The target is 50S ribosomal protein L35Ae from a Candidatus Bathyarchaeota archaeon.

Target sequence: MVSGVILRIGYSTGNRKLSSRIRECIVKFNGCNSASEAAKLIGRRAIAIFKRKKYLGKIVRTHGNNGAVIVKFKKTPPTEHFSEIVLEAI

Starting minibinder sequence: QDEDEEEILNIAKRGTEILKEFEERGELSPRQIENLIIIFDYMVDVKKSKKDDEKLKNLIKEYGKKILEFIKKTKGISPSTIEIFDKAFKKFEQ

Predicted structure:
Amino acid sequence: MVSGVILRIGYSTGNRKLSSRIRECIVKFNGCNSASEAAKLIGRRAIAIFKRKKYLGKIVRTHGNNGAVIVKFKKTPPTEHFSEIVLEAI
Amino acid sequence: QDEDEEEILNIAKRGTEILKEFEERGELSPRQIENLIIIFDYMVDVKKSKKDDEKLKNLIKEYGKKILEFIKKTKGISPSTIEIFDKAFKKFEQ
């Protein structure tokens, strides 16, 4: 298992595809520091836990060149509590 | 898909606000500190690839200094998590 943290909701400046990005979050996983490393995570499942609630997601693509990824959740966790969310790739 | 400095600035502000609020009223758990350290590690890497913004550099520096204060005050942070922070901090100072 690899620990991670939600950085923010997964829309960018401009928001040209906001409706397709509902339930997407930008996530940084520990030790994943490049786009090539991030690409190896694509297809893996992610679980976020907040106050005993589970939020299931899938790593769907890379984000930028510094190891961040996009995780698409079935139900978006409360990202304003990002410091309190336990997130792992499985 | 693309990082930008506005994204990092907003993340740094949020992280700094969390650290300030907990400095005044409470403690962060080891897992919360780990989350903030992972964010710091990410910001350092993005900033090294984008050298020309001193405002952003100063915000990341202040965020890192606040994390250091919590590491000093908090028991139970894993050595591997502290190592990640130390490596990121050295990378930033270079």

All structures and binding outcomes described here are computed predictions, not assay results.

The first trial made the substitutions N35H and I39Y in binder helix 2. N35 had hydrogen-bonded to the target backbone at F82, S83 and I85, while I39 lay against target V5, L7 and F82. The mutant's predicted binding was greatly diminished. H35 kept only the bond to F82, Y39 touched only L7, and binder R14 and I18 left F82. The rings probably fitted this surface poorly.

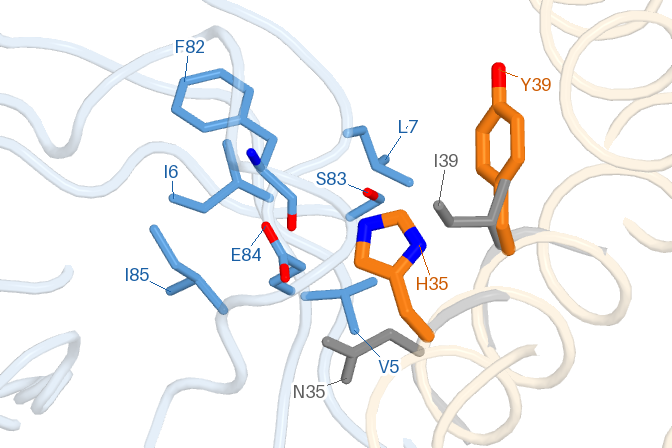
N35H and I39Y near target V5, L7, F82, S83 and I85, with old side chains gray, new ones orange and target residues blue. Only one of the repeated predictions is pictured each time, with dashes for its possible hydrogen bonds; the text counts only contacts that most of the models share.

Next came I11L in helix 1, where isoleucine had grazed target L7, and S80E in helix 4, at a position without steady contact. Under this variant, interaction was predicted to be favoured, and it became the parent sequence. L11 rested against L7, while E80 made no lasting contact. Better hydrophobic packing was a plausible cause, though the substitutions were not tested separately.

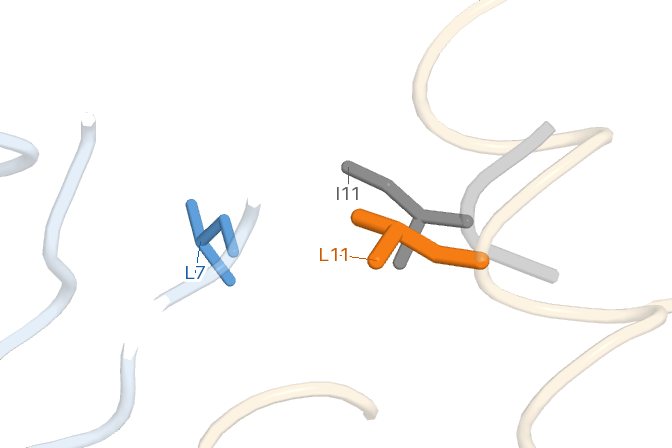
I11L beside target L7.

N35F and D41P, both in helix 2, replaced the backbone-binding asparagine and an aspartate salt-bridged to target K28. The takeaway was a sharp deterioration in predicted binding. No reliable complex emerged. Phenylalanine cannot supply the amide's hydrogen bonds, and proline may have distorted the helix.

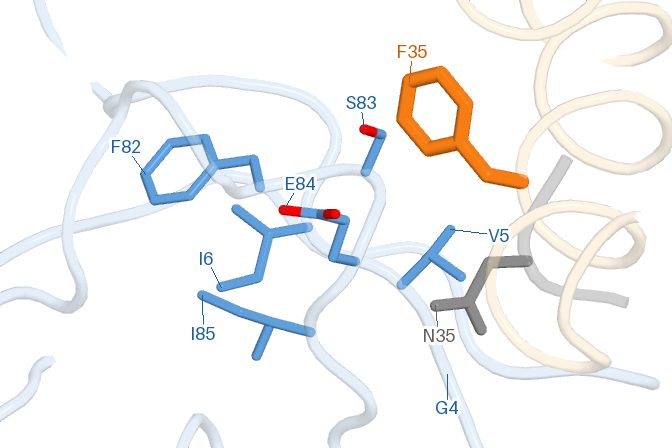
N35F near target V5, F82, S83 and I85.

In the same helix, L36I altered a residue at the fringe of target F82 and S83, and D45M one resting on target N66. The pair was a large loss for predicted binding. M45 lay against N33 and N66, but I36 had no steady contact, and binder I18 and I39 lost F82. The weakened hydrophobic cluster may have outweighed the methionine's reach.

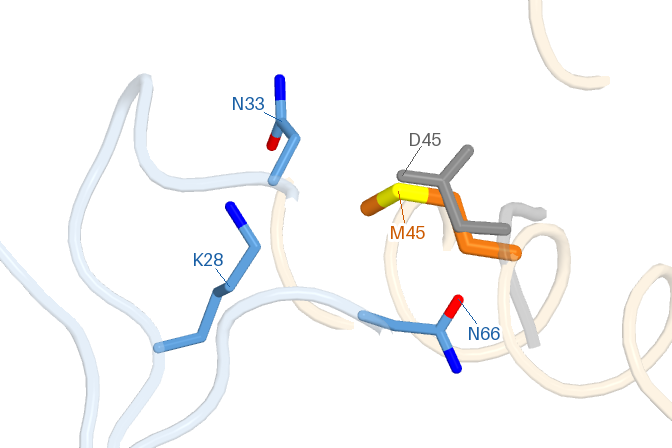
D45M with target K28, N33 and N66.

I39V shortened the side chain on target V5 and F82, and V46N replaced a helix 2 valine on target N66. Modelled binding of the mutant was much diminished. V39 kept both partners, but N46 only brushed N66, and binder Y42 lost that residue too. Looser packing on the N66 loop was one possible explanation.

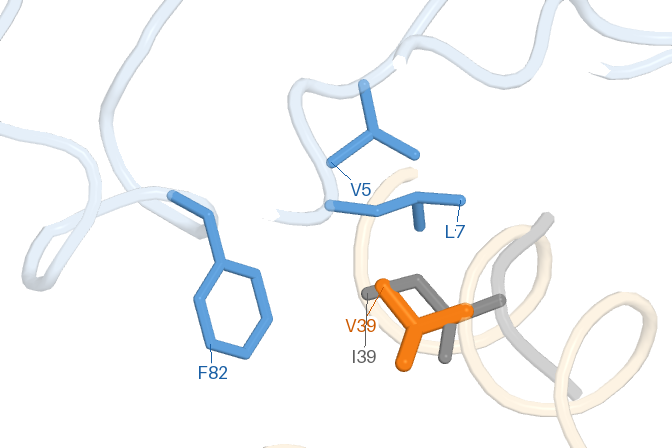
I39V with target V5, L7 and F82.

In helix 1, E3D changed a residue now without steady contact, and R14Y an arginine lying on target F82. Interaction was predicted to be strongly disfavoured. D3 stayed unengaged, while Y14 kept F82 and added a hydrogen bond to the backbone of target E80. These contacts did not explain the decline.

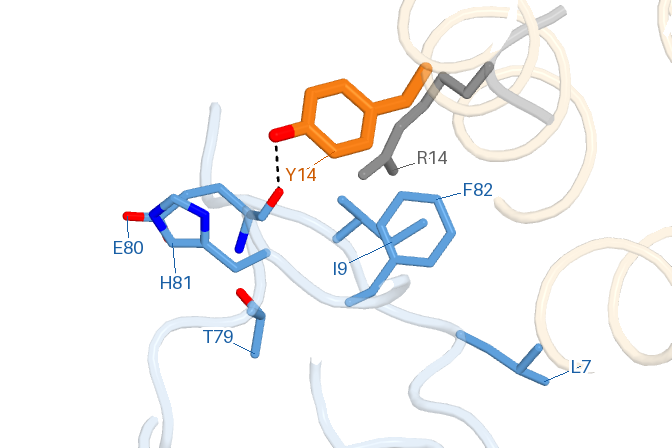
R14Y near target E80 and F82.

N35Q lengthened the backbone-binding amide, and I84K, in helix 4, replaced a residue skimming target N30 and G31. Predicted binding deteriorated markedly. Q35 bonded to I85 but no longer to F82 or S83, K84 found no steady partner, and binder I18 and I39 lost F82. The extra methylene probably put the amide out of register.

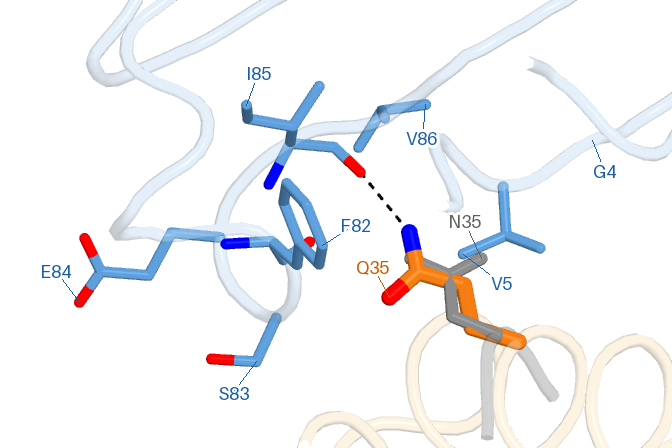
N35Q near target V5, F82, S83 and I85.

E3D was then paired with R31E in helix 2. R31 had bonded to the target backbone at G4 and L87, lain on V86 and formed a salt bridge with E88. This was a heavy loss for computed binding. E31 held none of these contacts, and D3 merely grazed target S12. A carboxylate cannot donate to backbone carbonyls and was probably repelled by E88.

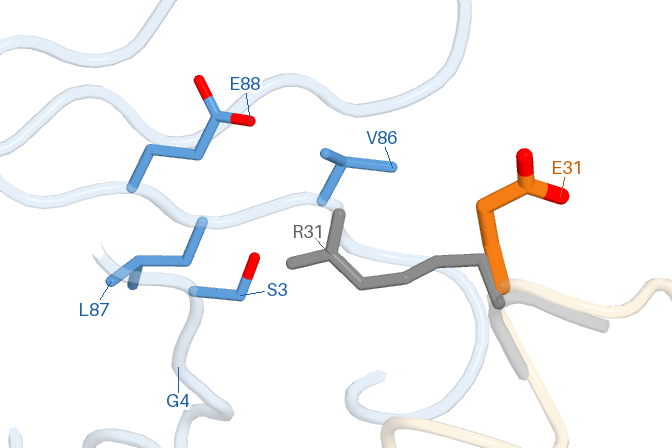
R31E with target G4, V86, L87 and E88.

E3R, at the unengaged position, accompanied Y42V in helix 2, where tyrosine had spanned target L7, K28, N66 and A68. The mutant's expected binding was severely diminished. It could not be placed on the target with confidence, perhaps because valine was too small to cover the ring's footprint.

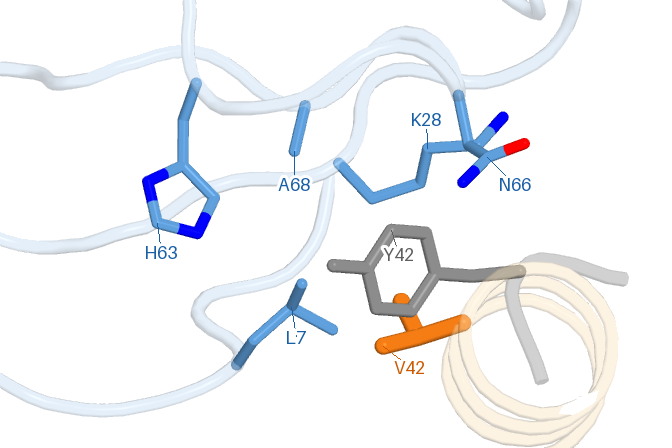
Y42V, laid onto the parent's pose, with target L7, K28, N66 and A68.

E3P was combined with I18H, which replaced a helix 1 isoleucine on target F82. Under this variant, predicted interaction was essentially unaffected, and the parent sequence was retained. P3 brushed target H63, while H18 kept F82 and hydrogen-bonded to S83. The salt bridge from binder D41 to target K28 vanished, suggesting that it was dispensable.

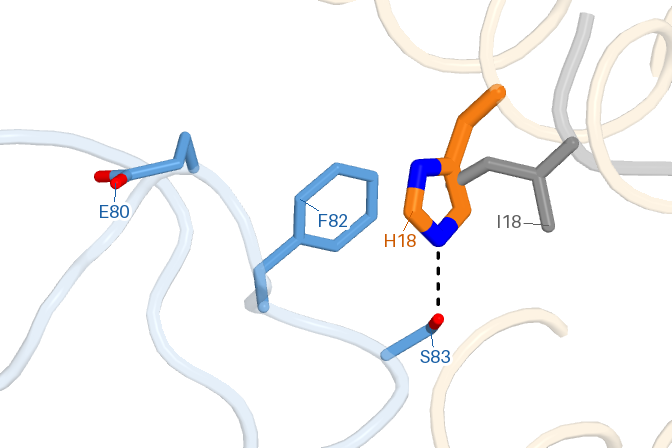
I18H near target F82 and S83.

N35Q and D41P together revisited the residues that held the target's backbone and its K28. Modelled binding deteriorated steeply. No dependable pose was found, whereas Q35 had still docked when paired with K84, so proline within the main contact helix may have added to the damage.

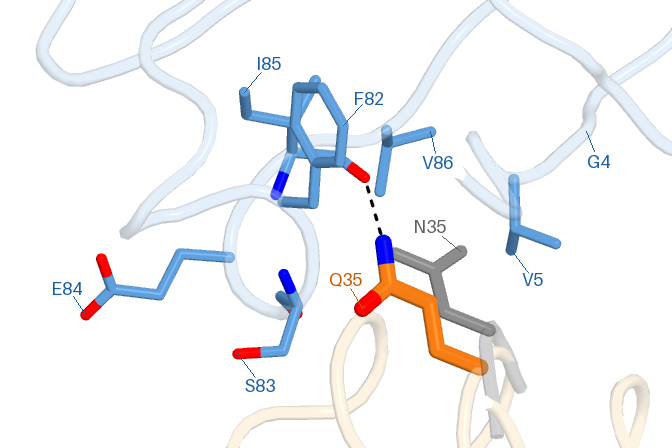
N35Q beside target V5, F82, S83 and I85.

I18V trimmed a contact with target F82, and I38A a helix 2 residue nestled among target G4, V5, K28 and N30. The pair was a major loss for predicted binding. The complex had no trustworthy arrangement, plausibly because too much nonpolar surface had been removed.

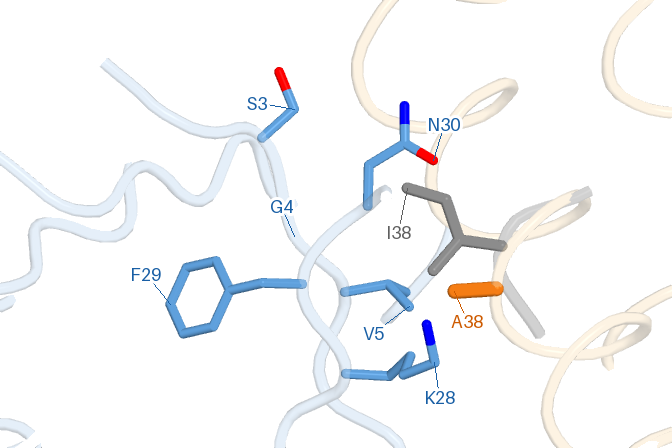
I38A, laid onto the parent's pose, with target G4, V5, K28 and N30.

N35F returned with D41T, again replacing the backbone-binding amide and the partner of target K28. Computed binding of the mutant was greatly diminished. The pose was uncertain even without proline, which pointed toward F35 as a liability, although T41 could have contributed.

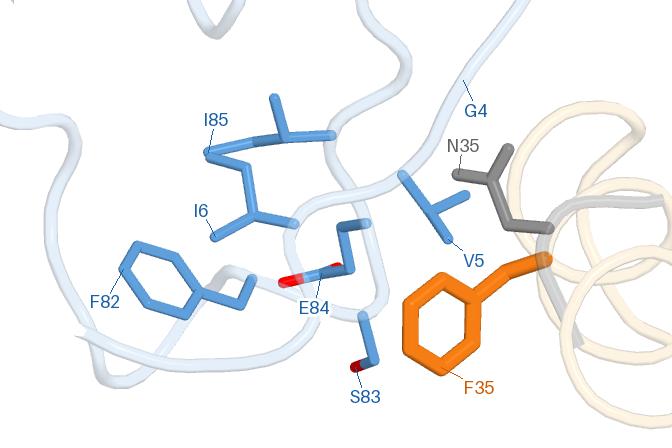
N35F with target V5, F82, S83 and I85.

I38L reshaped the residue on target G4, V5, K28 and N30, and T81L replaced a helix 4 threonine hydrogen-bonded to N30. Interaction was expected to be heavily disfavoured. L38 lost K28, L81 only grazed N30, and binder R31 lost its salt bridge to target E88. Either the altered branching or the missing hydroxyl could have been responsible.

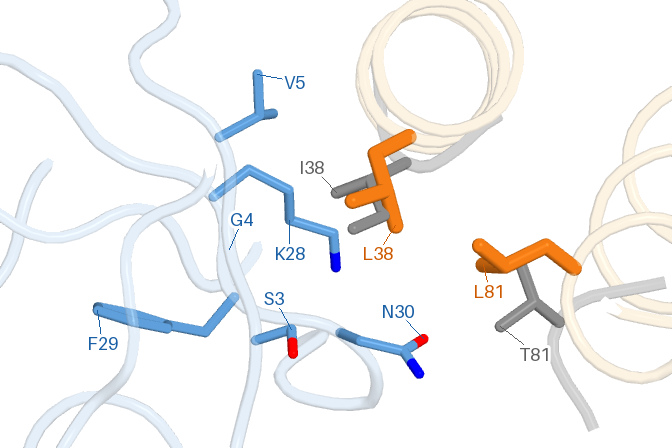
I38L and T81L near target G4, V5, K28 and N30.

In helix 2, Q32K changed a glutamine against target E84, and I39W enlarged the residue on target V5 and F82. Predicted binding deteriorated badly. K32 gained a salt bridge with E84 and W39 a bond to the target's I6 backbone, but W39 and binder I18 and N35 all lost interactions with F82. The indole probably disrupted the fit there.

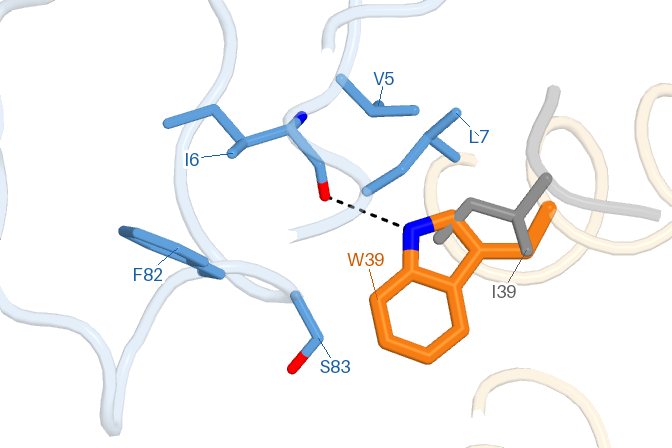
I39W with target V5, I6, F82 and S83.

D45N neutralised the aspartate on target N66, and I84T replaced the isoleucine skimming target N30 and G31. The pair was a gain for predicted binding and became the parent sequence. N45 hydrogen-bonded to the target backbone at N33 and N66, while T84 had no steady contact. Binder R14 and Q32 gained bonds to target L7 and S83 respectively, although D41 lost its salt bridge. The amide's ability to donate hydrogen bonds probably helped, but its effect was not isolated.

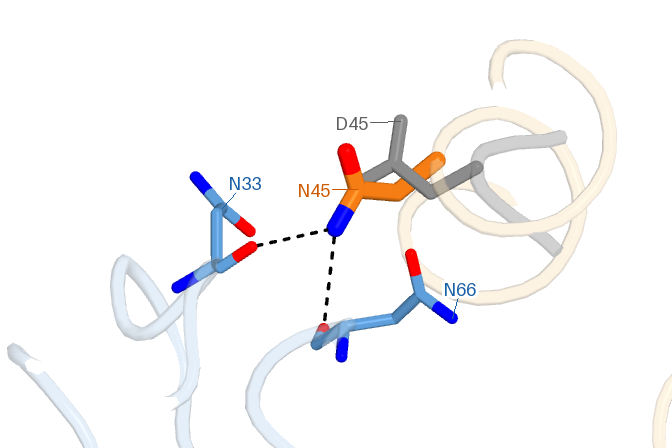
D45N with target N33 and N66.

L11Y enlarged the residue on target L7, and N45S shortened the one bonded to the target's N33 and N66 backbone. The mutant's modelled binding was sharply diminished. Y11 also reached target R8, but S45 held only N66, and binder R14, R31 and Q32 each lost hydrogen bonding. Serine was perhaps too short to span both sites, and tyrosine may have shifted the helices.

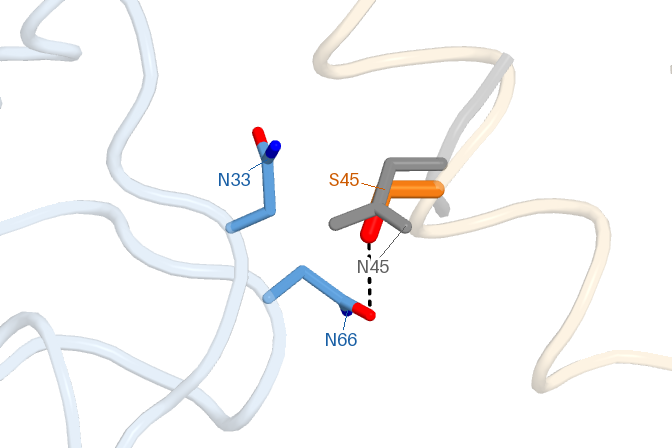
N45S with target N33 and N66.

N35W replaced the backbone-binding asparagine, and L36N its neighbour at the edge of target F82. Under this variant, predicted interaction was strongly disfavoured. W35 traded the original hydrogen bonds for one to the target's I6 backbone, N36 made no steady contact, and binder R14 and I18 left F82. As with the other replacements at position 35, a larger side chain seemed ill suited.

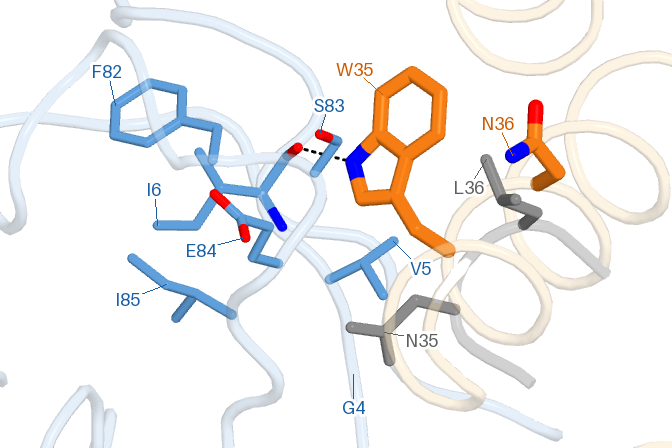
N35W and L36N near target V5, I6, F82, S83 and I85.

The best design carried I11L, D45N, S80E and I84T, and was predicted to bind far better than the starting sequence, with a confidently modelled interface.

Final sequence: QDEDEEEILNLAKRGTEILKEFEERGELSPRQIENLIIIFDYMVNVKKSKKDDEKLKNLIKEYGKKILEFIKKTKGISPETIETFDKAFKKFEQ

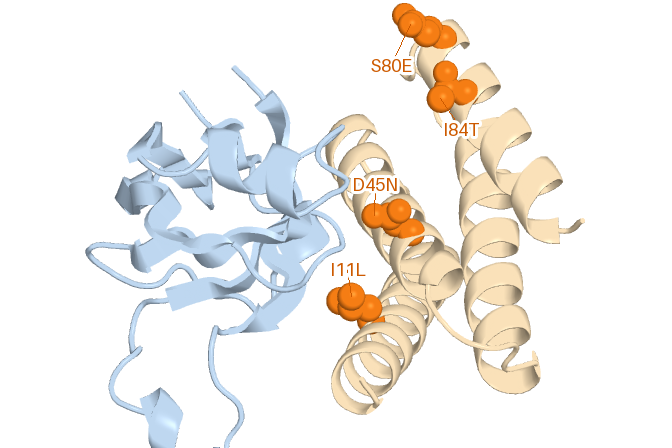
The final complex, target pale blue and binder pale orange, with side chains that differ from the start as orange spheres.

Although every substitution was tested in a pair, the predictions favour a binder whose helix 2 offers hydrogen-bond donors to the target's exposed backbone. These are arginine at 31 for target G4 and L87, with a salt bridge to E88, asparagine at 35 for F82, S83 and I85, and asparagine at 45 for N33 and N66. Between them, the favoured packing comes from isoleucines at 38 and 39 on target V5 and from tyrosine at 42 across L7, K28, N66 and A68, with valine at 46 on N66.

From helix 1, the models favour leucine at 11 on target L7, and arginine at 14 and isoleucine at 18 around F82, with histidine tolerated at 18. They argue against larger residues at 35, aromatic rings at 39, small ones at 38 or 42, an acid at 31 and proline within helix 2. New contacts rarely improved predicted binding when they came at the cost of the backbone hydrogen bonds or the cluster around target F82.